# Mutating a minibinder against a DUF1896 domain

The target is a DUF1896 domain-containing protein.

Target sequence: MTAIHFSYYELSLLAFLRESHPEKADDIPFVKERAAGASEAYAEAFNAGLPIAECIGIANNTLYAGLHFSRHDTISSVLWNEFSAEVPLEAVRETAIRLRPLLESIFAKYPISDEFAYMPEYNSLYTEITGFVQLKLEEDGIL

Starting binder sequence: MSIKEIREEMQPIVEKLIPIYNRLQKMANKAKGKKKKKIQEKIYAIDQIFGAYIHVEFLEKEEQ

Every structure and binding change here is a computational prediction, and none has been measured.

## I to S at position 54

We begin with I to S at position 54, on the binder's second helix, where isoleucine nestles against the target's Y8, Y9, Y42 and I56. Provided serine is present, the binder's predicted hold loosens drastically. The mutant cannot be placed reliably, probably because a small polar side chain leaves that hydrophobic patch unfilled. The starting design remains the parent, our best so far, and only a predicted improvement replaces it.

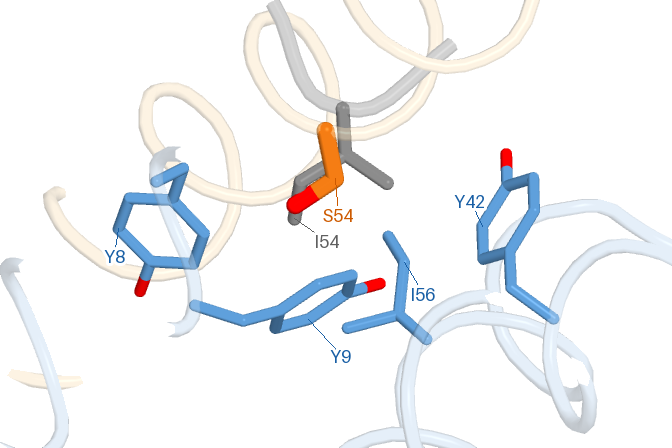
I to S at position 54 beside target Y8, Y9, Y42 and I56, with the old side chain gray, the new one orange and target residues blue. Each close-up shows one of several predicted models, with close polar atoms joined by dashes; some don't hold up in repeat predictions, and the text doesn't count them.

## F to W at position 58

One turn along, we change F to W at position 58, where phenylalanine lies against target Y42, A43 and F46. Our model estimates that binding is about unchanged. Tryptophan keeps those partners, while other contacts come and go. The larger ring seems to fit without adding much.

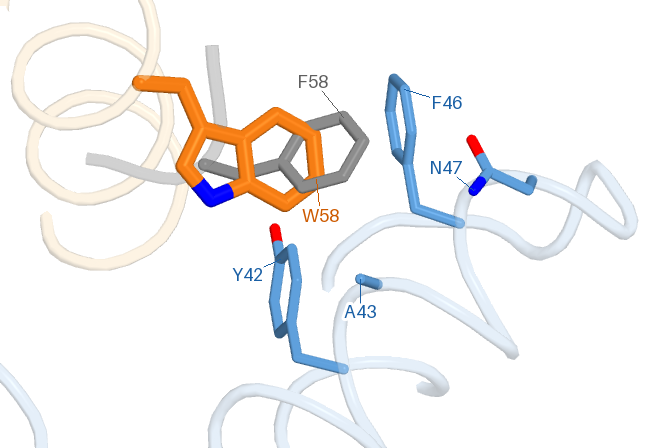
F to W at position 58, near target Y42, A43, F46 and N47.

## E to D at position 15

On the first helix, take E to D at position 15, where glutamate leans on target L11. The predicted effect is unfavorable for binding. Aspartate only grazes L11. It has the same charge and one less methylene, so the likely loss is reach toward a nonpolar neighbor.

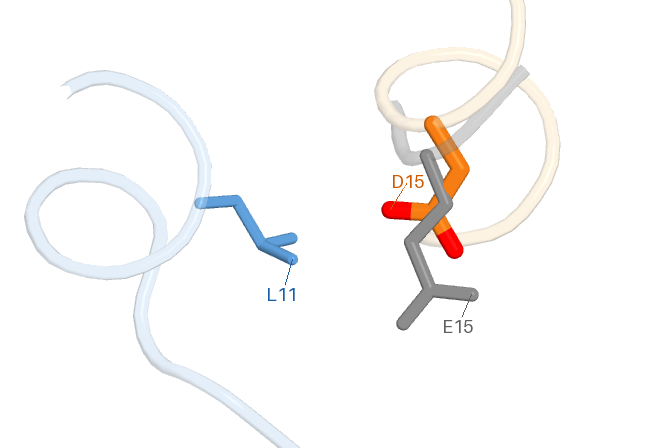
E to D at position 15, beside target L11.

## I to L at position 54

Now consider I to L at position 54, replacing the isoleucine that meets target Y8, Y9, Y42 and I56. In the prediction, this is strongly unfavorable to binding, and no dependable pose emerges. Leucine is equally large and similarly greasy but branches farther from the backbone, so the site probably selects for shape.

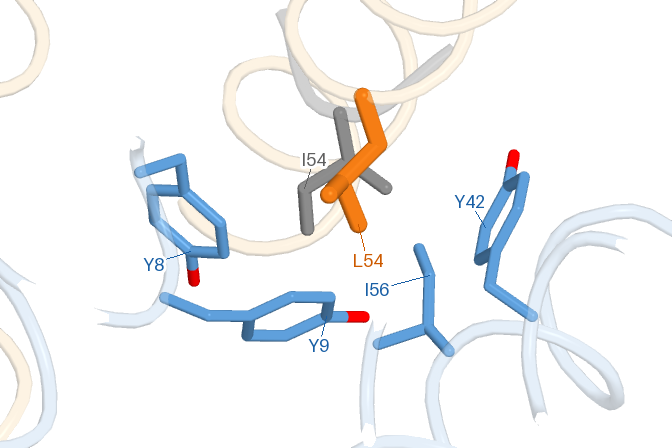
I to L at position 54, among target Y8, Y9, Y42 and I56.

## F to M at position 58

F to M at position 58 puts a flexible chain in place of the ring touching target Y42, A43 and F46. With methionine present, the predicted grip holds roughly steady. Methionine finds no lasting partner, and the binder shifts. Its I54 and H55 lose target I56 and I52, while its I18, K26 and Y44 gain target S12, S20 and A53, which may compensate.

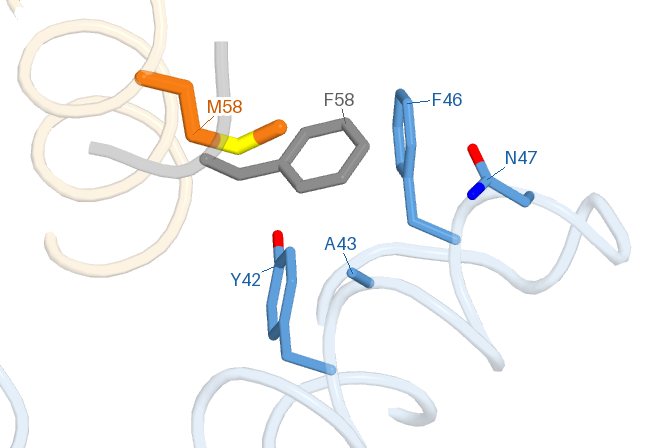
F to M at position 58, near target Y42, A43, F46 and N47.

## I to K at position 54

With I to K at position 54, a charge replaces the isoleucine amid target Y8, Y9, Y42 and I56. Our model estimates that binding is greatly diminished, and it cannot settle on a pose. Lysine lacks isoleucine's shape, and burying its charge would probably cost still more.

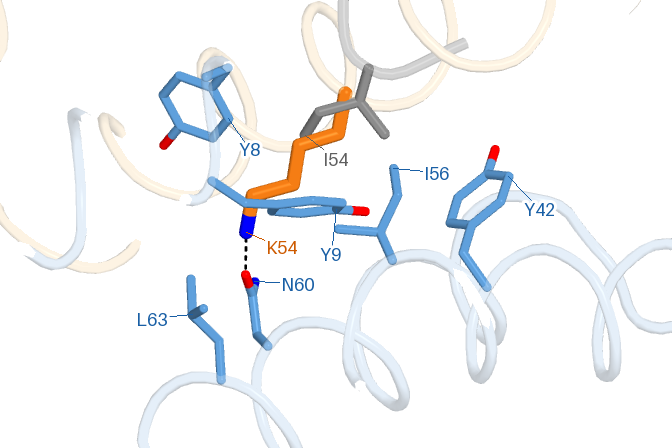
I to K at position 54, with target Y8, Y9, Y42, I56, N60 and L63.

## F to V at position 50, E to D at position 57, K to L at position 61

This mutant combines F to V at position 50, E to D at position 57 and K to L at position 61. Binder F50 rests on target Y8, E57 touches target S7 and Y8 and hydrogen-bonds to the Y8 backbone, and K61 brushes target S39. The computed effect is unfavorable.

Valine still meets Y8, and leucine has no stable partner. Aspartate keeps the backbone bond and adds one to target H5, but loses the packing. Smaller side chains may cover Y8 less well, though we cannot single out a mutation.

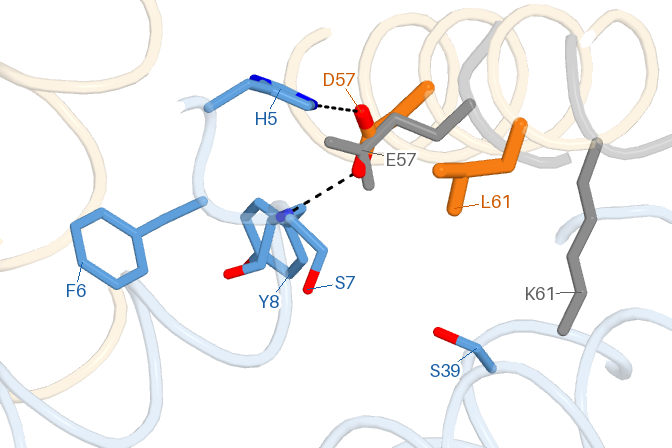
E to D at position 57 and K to L at position 61, with target H5, F6, S7, Y8 and S39.

## P to E at position 12, I to V at position 13, F to Q at position 58

Next come P to E at position 12, I to V at position 13 and F to Q at position 58. Of the old residues, only F58 consistently touches the target, at Y42, A43 and F46. The trio seems inconsequential for predicted binding. None of the new side chains makes a lasting contact, although binder Q11, I18 and Y44 gain some. Again the ring at 58 looks dispensable.

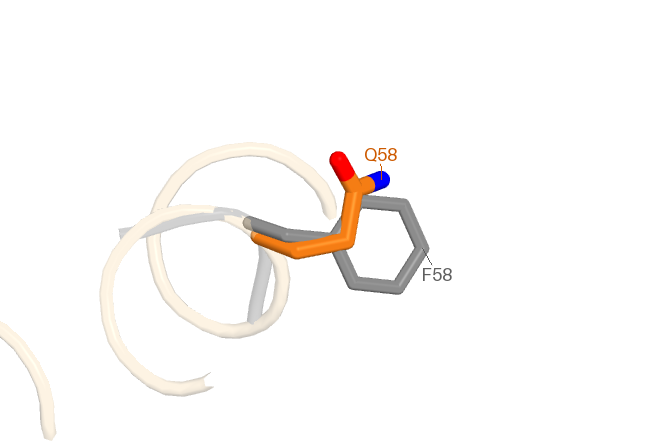
F to Q at position 58, with the old binder overlaid on the new pose and no target residue near enough to draw.

## F to Y at position 50

F to Y at position 50 adds a hydroxyl to the ring resting on target Y8. With it present, the predicted hold loosens sharply. Tyrosine still lies against Y8, so the contacts do not explain the drop.

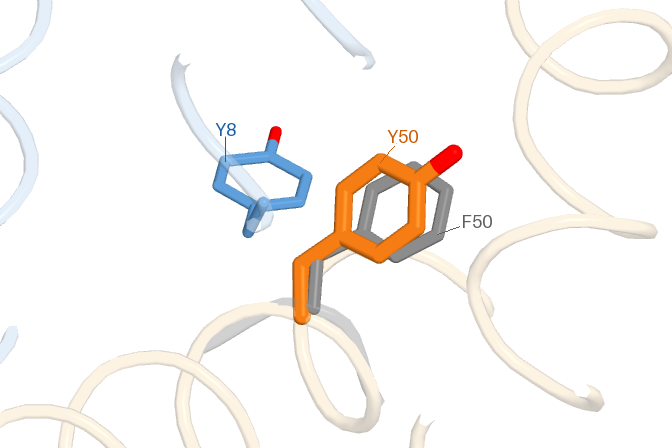
F to Y at position 50, beside target Y8.

## E to K at position 57

E to K at position 57 reverses the charge of the glutamate that touches target S7 and Y8 and bonds to the Y8 backbone. Our model estimates much weaker binding, with no trustworthy pose. Target Y8 sits at the start of a helix, where exposed backbone NH groups welcome a carboxylate. Glutamate and aspartate can both accept such a bond, and lysine's side chain cannot, which is the likely problem.

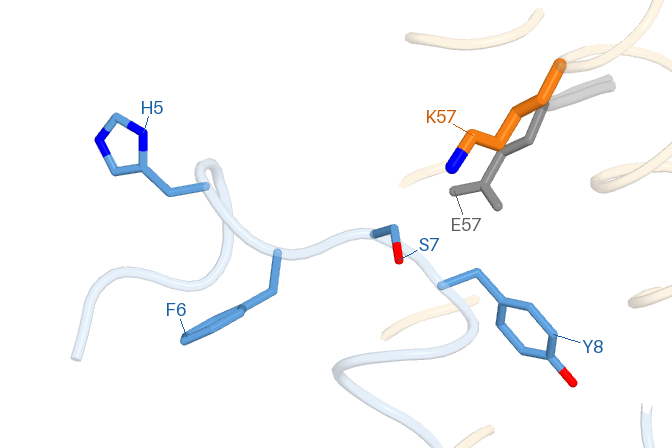
E to K at position 57, near target H5, F6, S7 and Y8.

## V to E at position 14

Back on the first helix, we try V to E at position 14, where valine sits against target Y8. The predicted effect is highly unfavorable, and the binder's placement becomes uncertain. Valine helps form a nonpolar cradle for Y8, which a longer, charged side chain probably disrupts.

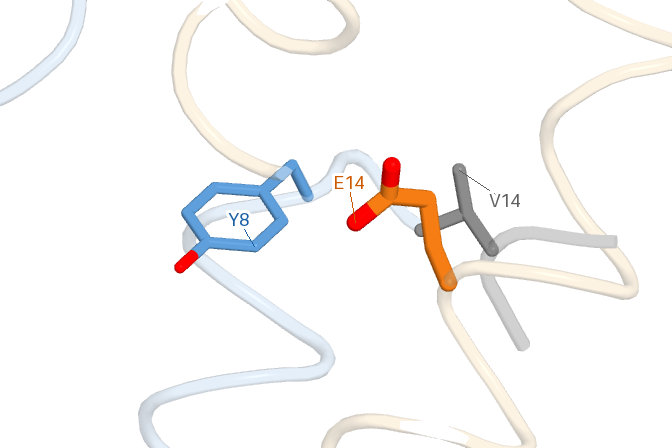
V to E at position 14, beside target Y8.

## K to R at position 26, I to N at position 54, H to Y at position 55

Here we combine K to R at position 26, I to N at position 54 and H to Y at position 55. Binder K26 forms a salt bridge with target E19, and I54 fills the patch around target Y8. Binder H55 hydrogen-bonds to target Y42 and touches F46 and I52. The set appears very unfavorable to predicted binding, leaving no reliable pose. Given the earlier mutants, losing I54 could suffice, so we learn little about the other two.

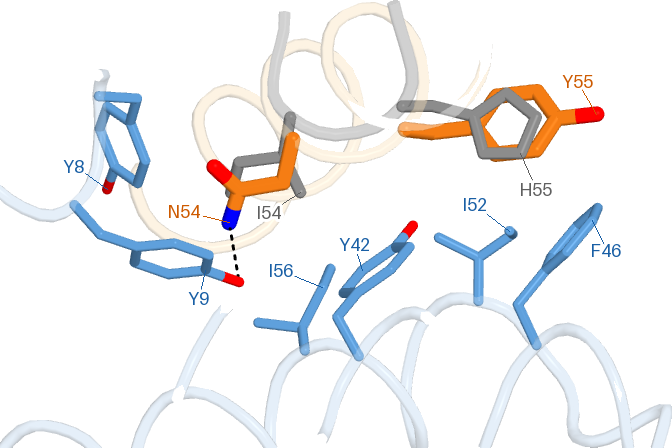
I to N at position 54 and H to Y at position 55, with target Y8, Y9, Y42, F46, I52 and I56.

## E to Y at position 15

E to Y at position 15 swaps the glutamate on target L11 for an aromatic ring. With tyrosine there, the predicted hold stays about the same. It touches target Y8 and L11 and hydrogen-bonds to the backbone of F6 and Y8, while binder I54 loses target I56. Reaching L11 apparently needs no charge, and extra contacts need not bring a gain.

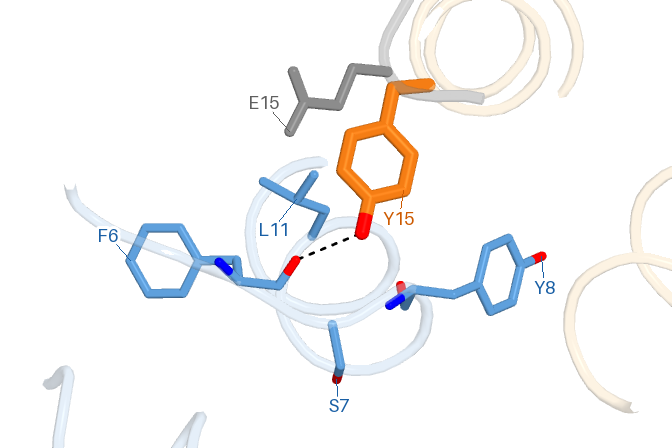
E to Y at position 15, with target F6, S7, Y8 and L11.

## K to T at position 26, G to A at position 51, K to M at position 61

Now take K to T at position 26, G to A at position 51 and K to M at position 61. Binder K26 pairs with target E19, while G51 and K61 skim target I56 and S39 respectively. Our model estimates little change in binding. Threonine gives up the salt bridge, alanine still only skims I56, and methionine settles on S39. The bridge looks optional, unless the other mutations offset its loss.

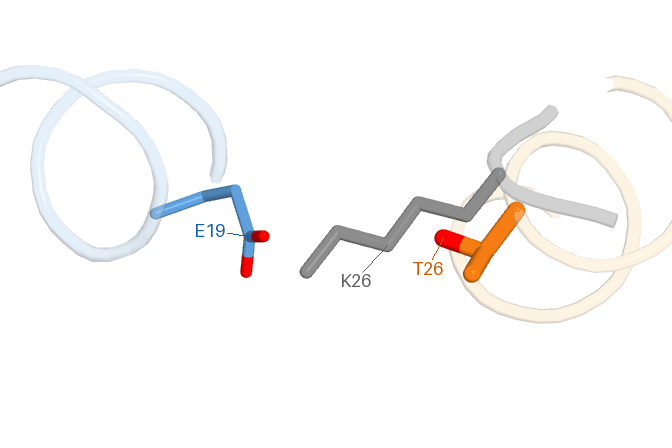
K to T at position 26, near target E19.

## E to D at position 15, K to M at position 26, F to E at position 50

This mutant carries E to D at position 15, K to M at position 26 and F to E at position 50. The old residues meet target L11, E19 and Y8, respectively. The predicted effect is unfavorable. Aspartate nearly loses L11, methionine touches E19 without a salt bridge, and glutamate both touches and hydrogen-bonds to Y8. Aspartate at 15 is already a predicted setback alone, so the others' roles are unclear.

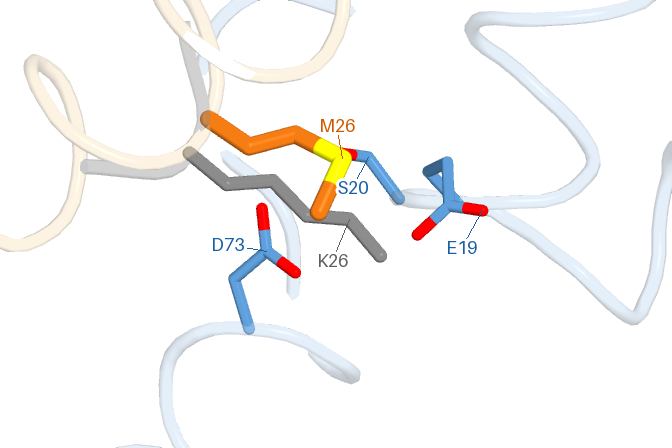
K to M at position 26 near target E19, S20 and D73, with the old binder overlaid on the new pose.

## N to L at position 22

Consider N to L at position 22, on the first helix, where asparagine just brushes target A15. In the prediction, this is favorable to binding. Leucine lies against target A15 and F16, and binder I18 gains target S12. A nonpolar side chain probably covers this greasy stretch of helix better than an amide does. This mutant becomes the parent.

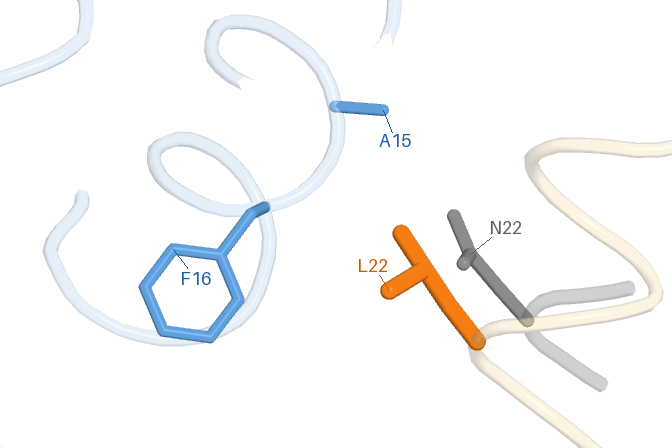
N to L at position 22, beside target A15 and F16.

## I to L at position 39, D to E at position 47, H to N at position 55

To that parent we add I to L at position 39, D to E at position 47 and H to N at position 55. Binder I39 and D47 have no consistent target partners, while H55 bonds to target Y42 and touches F46 and I52. With all three present, the predicted hold is about unchanged.

Leucine still makes no lasting contact, glutamate reaches target I56, and asparagine only grazes F46. Binder Y21 gains a hydrogen bond to target N60. Gains may balance losses, and the parent stays.

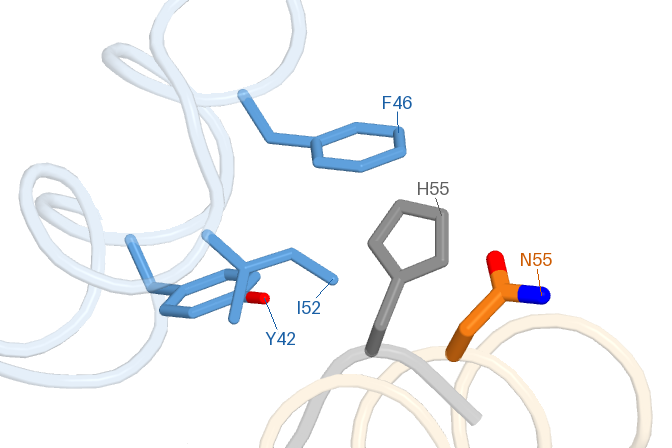
H to N at position 55, near target Y42, F46 and I52.

## Q to E at position 11, E to I at position 15, H to N at position 55

We now pair Q to E at position 11 and E to I at position 15 with H to N at position 55. In the parent, Q11 hydrogen-bonds to target H5, E15 leans on target L11, and H55 meets target Y42, F46 and I52. Our model estimates that the combination boosts binding.

Glutamate lightly touches H5, F6 and L11, isoleucine rests on L11, and asparagine keeps only F46. Binder I18 gains target Y8, and binder Y44 and D47 gain target A53. Isoleucine is a plausible match for leucine's nonpolar surface, but no mutation is isolated here. All three pass into the new parent.

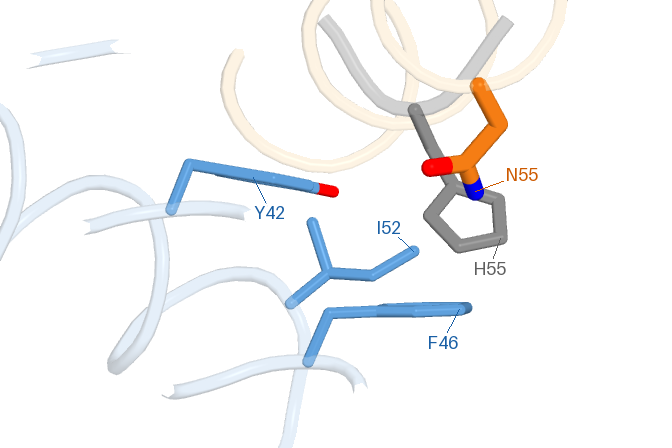
H to N at position 55, with target Y42, F46 and I52.

## Y to E at position 44, D to E at position 47, F to L at position 58

Take Y to E at position 44, D to E at position 47 and F to L at position 58. Binder Y44 touches target A53, D47 touches A53 and I56, and F58 touches Y42 and A43. The predicted effect is neutral. Both glutamates miss A53, though the one at 47 keeps I56. Leucine keeps Y42 and A43, and binder Y21 bonds to target N60. These positions seem forgiving, and the parent is retained.

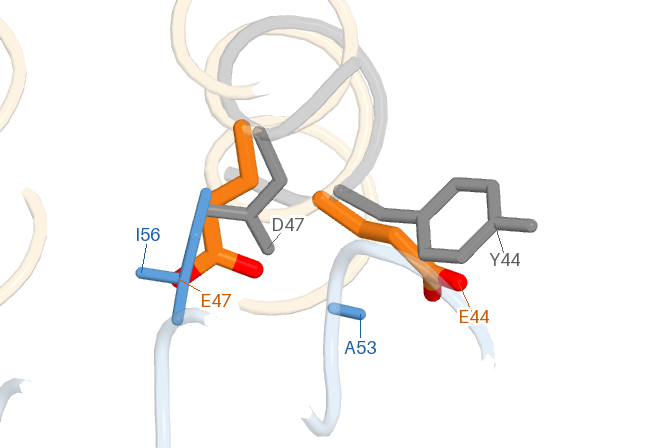
D to E at position 47 and Y to E at position 44, near target A53 and I56.

## The final design

The best design carries Q to E at position 11, E to I at position 15, N to L at position 22 and H to N at position 55. It is predicted to bind far better than the start, with a confidently modelled interface.

Final binder sequence: MSIKEIREEMEPIVIKLIPIYLRLQKMANKAKGKKKKKIQEKIYAIDQIFGAYINVEFLEKEEQ

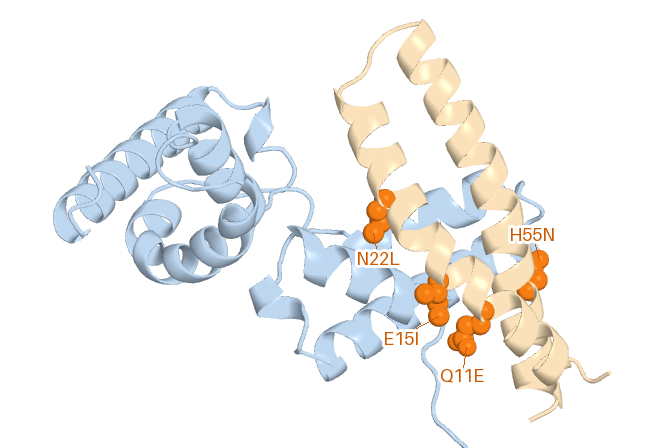
The final complex, with the target pale blue, the binder pale orange and side chains that differ from the start as orange spheres.

## What this target wants

The predictions favor a close fit around target Y8, supplied by binder V14, I18, F50, Y53, I54 and E57. They favor isoleucine specifically at 54, a small nonpolar residue at 14, phenylalanine at 50 and an acid at 57, preferably glutamate, to bond with the target backbone.

Along the binder's first helix, they favor leucine at 22 against target A15 and F16, and a side chain at 15 that reaches target L11, with isoleucine in the best combination. Position 58 is permissive, and binder positions 26, 44, 47 and 55 appear flexible too, though only in combined mutants.

The mutations to avoid, by these predictions, are glutamate at 14, aspartate at 15, tyrosine at 50, lysine at 57 and any of the tested replacements at 54, even one as similar as leucine.